Nanobody design against a lasso peptide biosynthesis B2 protein

The target is a B2 protein from Thermoactinomycetaceae, possibly a single domain of it. B2 proteins cleave the leader from the precursor during lasso peptide maturation. The binding site spans helices, strands and loops, and the binder is a 113-residue nanobody. All structures and binding outcomes here are computed from models of the complex, not measured.

Target sequence: MGKFCSFLLSYWYLIYFYIEVRRKGLPAVVNIMKGKGQRKKRRWISEPFIVSGYQLACKMHFLNVECLERSLALYQLLSINSYESRFCIGIRYKPFLSHAWVESKIKTIDESDNRNKFHVFLTLPVEGVEDVEYRLSSNSI

Starting nanobody: QVQLQESGGGLVQAGGSLRLSCAASGNTSSLNIAGWYRQAPGKEREFVAAILFDDKTIYADSVKGRFTISRDNAKNTVYLQMNSLKPEDTAVYYCASLLNGYWGQGTQVTVSS

This is the structural model for those sequences.
Amino acid sequence: MGKFCSFLLSYWYLIYFYIEVRRKGLPAVVNIMKGKGQRKKRRWISEPFIVSGYQLACKMHFLNVECLERSLALYQLLSINSYESRFCIGIRYKPFLSHAWVESKIKTIDESDNRNKFHVFLTLPVEGVEDVEYRLSSNSI
Amino acid sequence: QVQLQESGGGLVQAGGSLRLSCAASGNTSSLNIAGWYRQAPGKEREFVAAILFDDKTIYADSVKGRFTISRDNAKNTVYLQMNSLKPEDTAVYYCASLLNGYWGQGTQVTVSS
């Protein structure tokens, strides 16, 4: 039951974010997500089922979902089940790439190590991050 | 799959201007975070400019004030306006979709003294 519910929710969120990023652009999607907080006080889907259902949805998805859509969907899924998490977008200098990921206490999905590789310029929930322009201009990245 | 096609390169005299274009195609053509790199012969590829999803721009110090990156989302195209060109700007310029890791084939820019 839990894995199946996580799979269905994840599959739907992947479609939702795939479409909305392309329709409205990433700034609009991020702005909508900034307005959301953790709404639920209890966990409806346990940790193993969240992870396994989400991973299956990504693997079996008919859309070509990339790190952005996958990370937004996971962040949303964790948030509605009252798991603390952080969605991040960062940039690295050599080679210059951008990447989106989720940070979580759930070790099997946590990608916090990306902070060692990327300079973070956006988080949800919003927090203070270093200005990317400052880092590039000072050669600190 | 996404394909990036650069255009607008060429030969120009020092002090001149060029405008590079990068058009993205394919069913996942999104330039939410895009950038330009350049590579001179015998040198490593270096960062030139990037445009973030909120239209915030980032420039290498060597081009700041001379180059302007911009984006037209309706055309799924990113531009690099290069003014006050110097011989040191001579390189192959590559467009990149930074979140996806896609690169174009490059366009040659040659600045003569």

Residues are numbered sequentially along each chain, not by an antibody scheme. Every mutation is in the nanobody and is compared with the parent sequence, meaning the best design up to that trial.

Trial 1. Variant I58→K is predicted to be affinity-lowering. In the parent sequence, this CDR2 isoleucine rests against target V132, E133 and L136. The lysine variant cannot be placed reliably on the target. Although E133 offers an opposite charge, the branched hydrocarbon probably suits the flanking valine and leucine better. I58 stays.

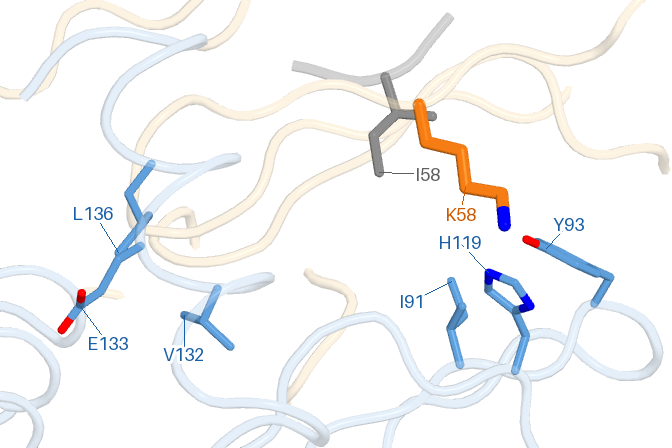
I58→K near target V132, E133 and L136, with the old side chain in gray, the new one in orange and target residues in blue. Only one of the repeated predictions is pictured each time, with dashes for its possible hydrogen bonds; only those that persist from model to model count as bonds in the text.

Trial 2. The L52→T variant is predicted to bind less avidly than the parent sequence. L52, in CDR2, leans on the ring of target F121, and with threonine the model finds no dependable binding mode. A shorter, more polar side chain presumably covers that ring poorly. L52 is kept.

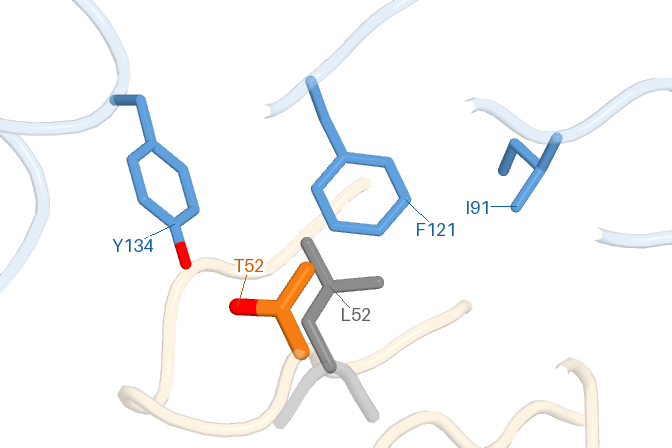
L52→T with target I91, F121 and Y134.

Trial 3. Here F53→L is examined, and predicted binding is diminished. The CDR2 phenylalanine touches target L26, P27, F121 and L122, while the leucine variant has no well-defined placement. Leucine is also hydrophobic, so the size or flat shape of the ring may be what matters. F53 remains.

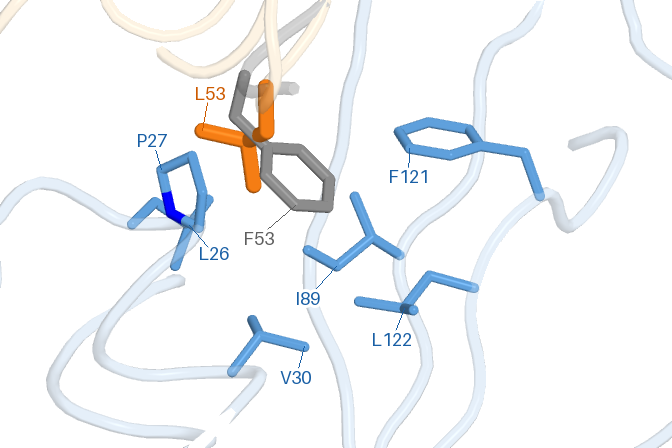
F53→L among target L26, P27, V30, I89, F121 and L122.

Trial 4. Variant N100→L is predicted to be affinity-enhancing. In CDR3, asparagine hydrogen-bonds to target E66, whereas leucine makes a nonpolar contact with target V21. The nanobody also shifts. Its N32 gains a hydrogen bond to the backbone of target L26 and a contact with P27, and its I58 trades target V132 for Y93. Binder I33 loses target S98, and binder L98 loses target L97. The gain could come from this repositioning as much as from the leucine. The variant becomes the parent sequence.

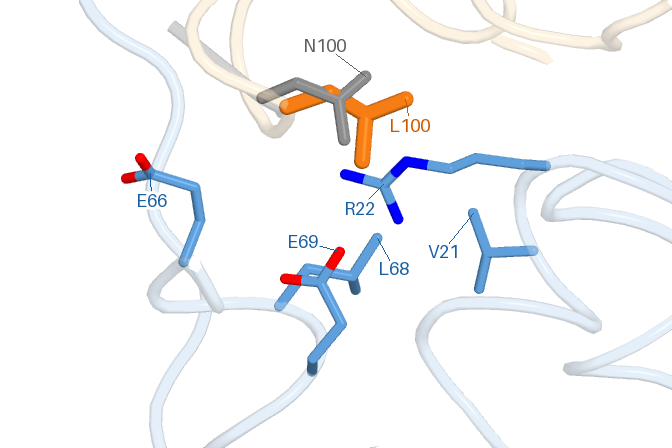
N100→L with target V21, R22, E66 and L68.

Trial 5. The L99→F variant is expected to bind less avidly than the parent sequence. L99, in CDR3, sits against target L68, I89, S98 and H99. Phenylalanine keeps these and adds F121, but the nanobody moves and its I58 loses target Y93. In this background, fitting the ring may cost more elsewhere than it gains locally. L99 stays.

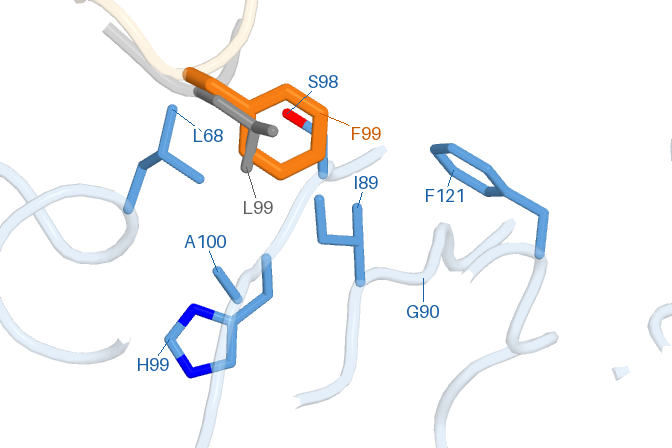
L99→F among target L68, I89, S98, H99 and F121.

Trial 6. With Y59→F, modelled binding is essentially unaffected. Neither residue at this CDR2 position makes a lasting contact with the target, which suggests that the hydroxyl matters little. Binder N32 loses its contact with target P27, at no evident cost. The mutation is not carried forward.

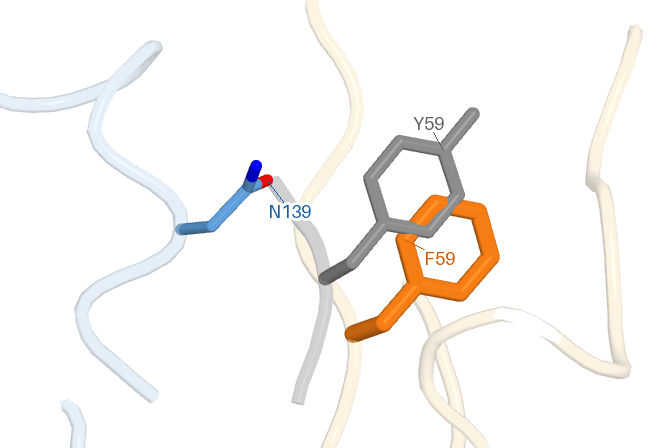
Y59→F with target N139.

Trial 7. Variant L99→Y is predicted to be strongly affinity-lowering. The leucine's contacts with target L68, I89, S98 and H99 give way to a complex too uncertain to interpret. Tyrosine fares worse than phenylalanine did, which suggests that a hydroxyl is hard to accommodate near these partly nonpolar neighbours. The parent sequence is unchanged.

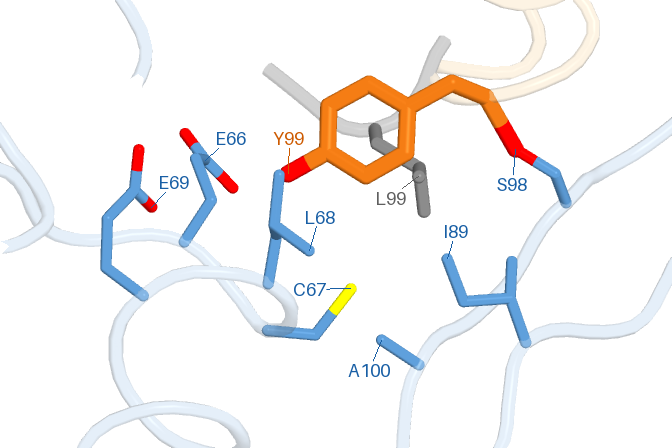
L99→Y near target C67, L68, I89 and S98.

Trial 8. The L99→M variant is predicted to bind less avidly than the parent sequence. Methionine retains target L68, I89 and S98 but misses H99. Binder I58 also loses target Y93, and binder Y102 loses a hydrogen bond to target R22. The flexible, unbranched chain may seat CDR3 less firmly. Leucine is retained.

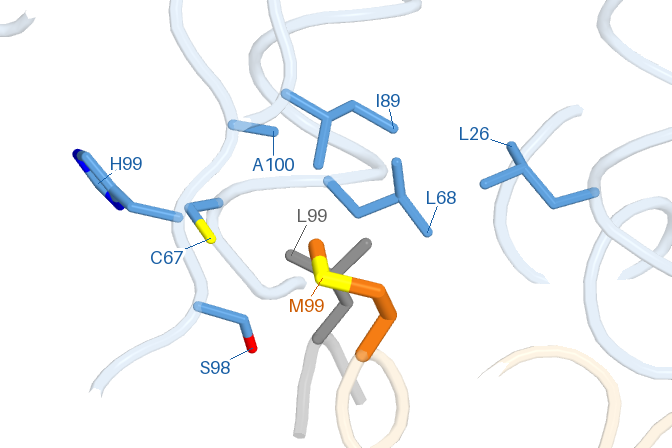
L99→M among target L68, I89, S98 and H99.

Trial 9. Here S29→V is examined, and computed binding is enhanced. The backbone of this CDR1 serine hydrogen-bonds to the backbone of target R22, while valine has no persistent target contact. Instead, binder N27 bonds to the backbones of target R22 and R23, and binder L100 reaches R22, though binder N32 loses target P27. The benefit seems indirect, perhaps through a change in loop shape. V29 is carried forward.

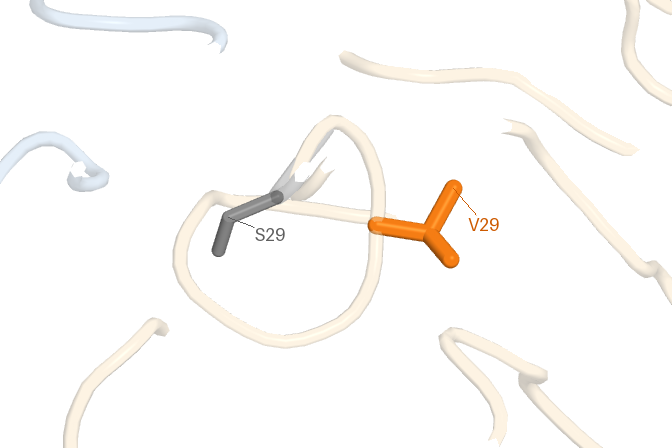
S29→V, with no target residue close enough to be drawn.

Trial 10. The variant combining I33→V, L98→A and L99→F is predicted to be affinity-enhancing. In CDR1, I33 only grazes target S98 and F121, whereas V33 settles against I91 and S98. In CDR3, L98 touches only target F96, while A98 meets F96, L97 and S98 and forms a backbone-to-backbone hydrogen bond with S98. F99 keeps the leucine's contacts with target S98 and H99 and exchanges L68 for C67.

The nanobody shifts as well. Its framework Y37 gains target F96 and a hydrogen bond to the backbone of Y93, its N32 meets target L26, and its N27 releases target R22 and R23. Smaller residues at 33 and 98 may let it sit closer to the target strand and accommodate F99, which was unfavorable alone in trial 5. No single mutation can be credited, and all three enter the parent sequence.

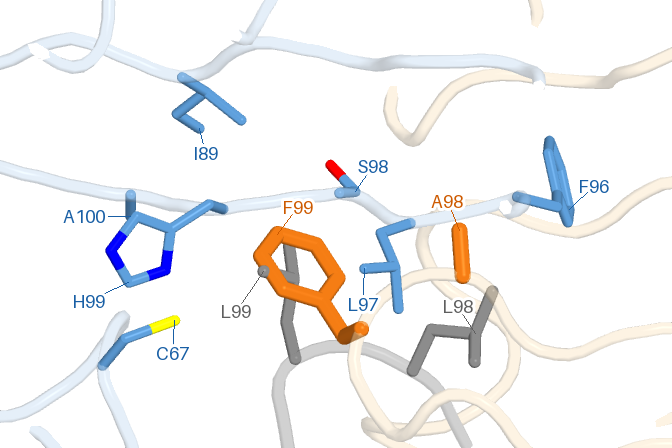
L98→A and L99→F with target C67, F96, L97, S98 and H99.

Trial 11. The A98→I variant is expected to bind far less avidly than the parent sequence. Alanine lies along target F96, L97 and S98, close enough for the backbones to pair. With isoleucine, no credible arrangement emerges. Its branched bulk probably holds the backbones apart, consistent with the missing hydrogen bond in the L98 parent of trial 10. A98 stays.

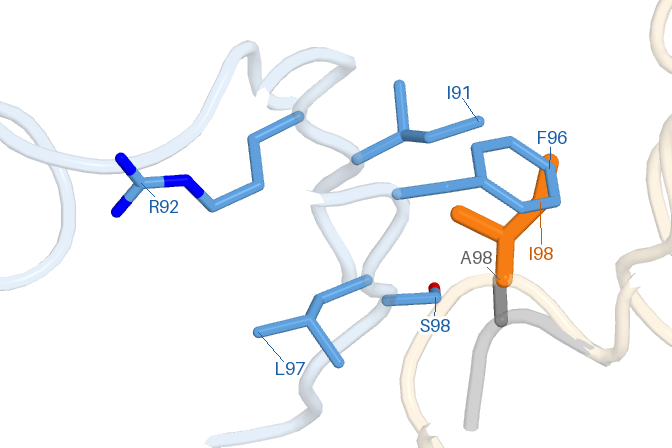
A98→I beside target I91, F96, L97 and S98.

Trial 12. Here L100→N is examined, and predicted binding is enhanced. By now the leucine only brushes target E66, and the restored asparagine has no stable contact, so the contacts do not explain the gain. A polar residue may simply suit a position that has become exposed. Together with trial 4, this suggests that the preference depends on how the nanobody sits. N100 is carried forward.

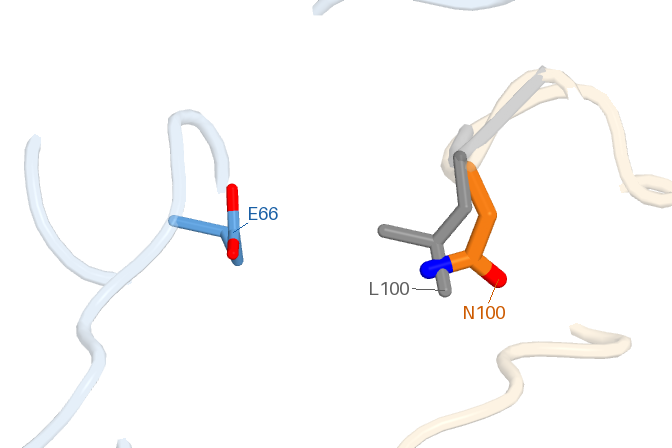
L100→N with target E66.

Trial 13. Variant F53→V is predicted to be strongly affinity-lowering. The ring now spans target L26, P27, V30, I89, F121 and L122. Valine keeps L26, P27 and F121 but loses the rest, probably leaving much of this hydrophobic pocket empty. F53 is kept.

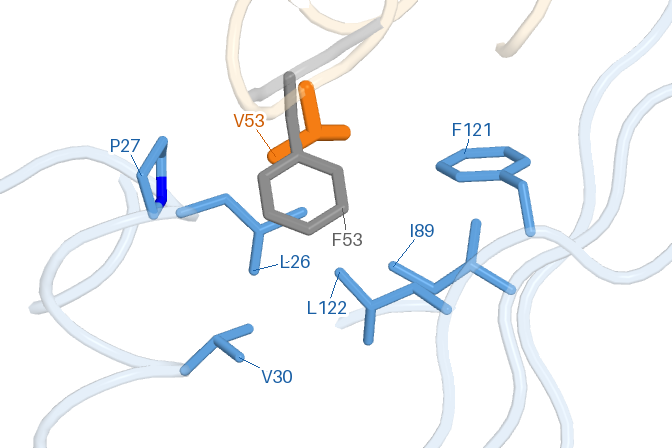
F53→V among target L26, P27, V30, I89, F121 and L122.

Trial 14. The V33→F variant is predicted to bind far less avidly than the parent sequence. Valine fits against target I91, S98 and F121, of which phenylalanine retains only S98. Binder N32 loses target L26 and binder F53 loses target I89, although binder I58 picks up target L136. The ring appears too large for the space and may displace neighbouring contacts. V33 remains.

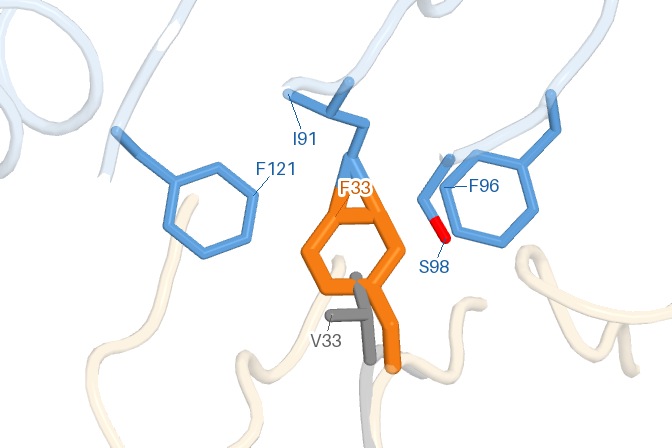
V33→F with target I91, F96, S98 and F121.

Trial 15. With F99→Y, modelled binding is greatly diminished. Phenylalanine contacts target C67, S98 and H99. Tyrosine keeps S98 but exchanges the others for L26. As in trial 7, the hydroxyl seems poorly tolerated, and here it may force the ring out of place. F99 stays.

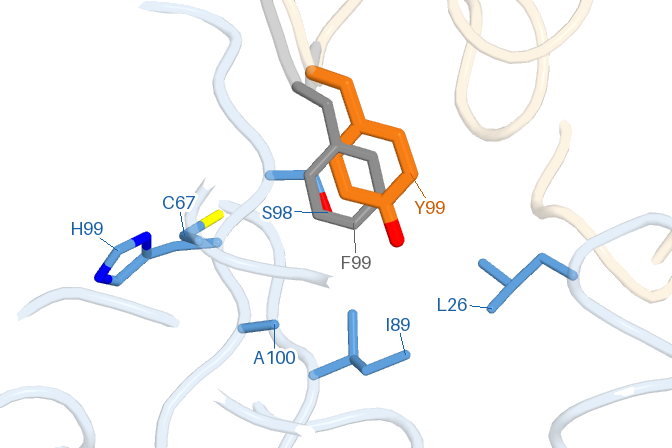
F99→Y near target L26, C67, S98 and H99.

Trial 16. Variant F53→I is predicted to be affinity-lowering. Isoleucine holds target L26 and L122 but gives up P27, V30, I89 and F121. New contacts, between binder I58 and target L136 and between binder F99 and target I89, do not make up the loss. Like leucine and valine, it seems unable to fill the pocket as the ring does. F53 is retained.

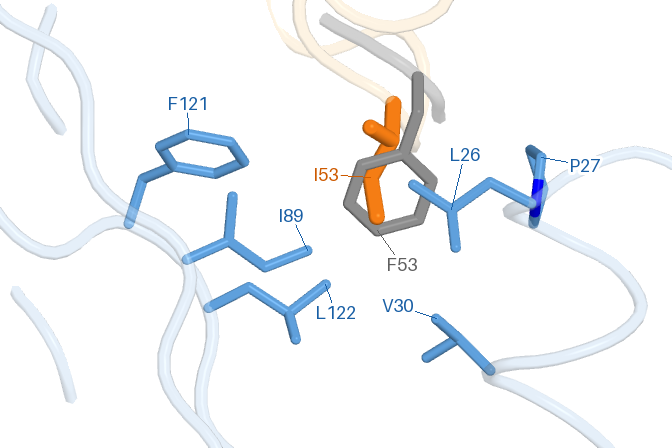
F53→I among target L26, P27, V30, I89, F121 and L122.

The best design overall comes from trial 12. It differs from the start by S29→V, I33→V, L98→A and L99→F, with position 100 back at asparagine. It is predicted to bind far better than the starting nanobody, and its interface is modelled with confidence.

Final nanobody: QVQLQESGGGLVQAGGSLRLSCAASGNTVSLNVAGWYRQAPGKEREFVAAILFDDKTIYADSVKGRFTISRDNAKNTVYLQMNSLKPEDTAVYYCASAFNGYWGQGTQVTVSS

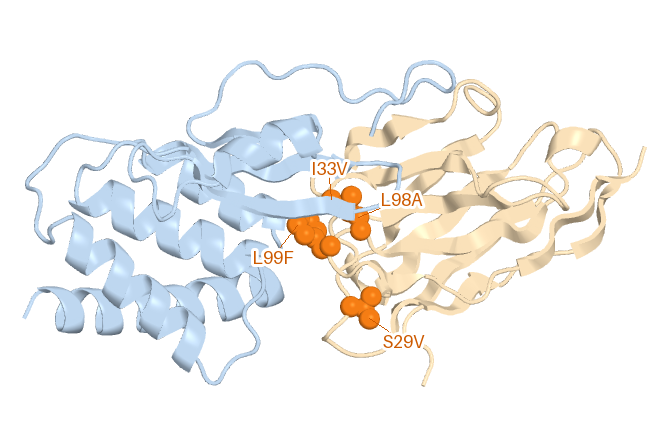
The whole final complex, with the target in pale blue, the nanobody in pale orange and side chains that differ from the start as orange spheres.

For this target, the predictions favor a largely hydrophobic interface with closely matched side-chain sizes. Binder position 53 does best with phenylalanine, filling the pocket around target L26, V30, I89 and F121. Beside it, binder L52 covers target F121, and binder I58 lies along target Y93 and V132 to Y134. Small residues are favored at binder 33 and 98, where valine fits against target I91 and alanine allows backbone pairing with target S98. In that setting, phenylalanine suits position 99. Binder Y37, A50, A96 and W103 surround target F96, and binder K56 and K64 form salt bridges with target D131 and E133, though none of these positions was varied.

The predictions disfavor bulk at binder 33 or 98, smaller aliphatic residues at 53, threonine at 52, lysine at 58 and tyrosine at 99. Preferences at 99 and 100 change with the surrounding sequence, so both are worth retesting whenever the nanobody shifts on the target.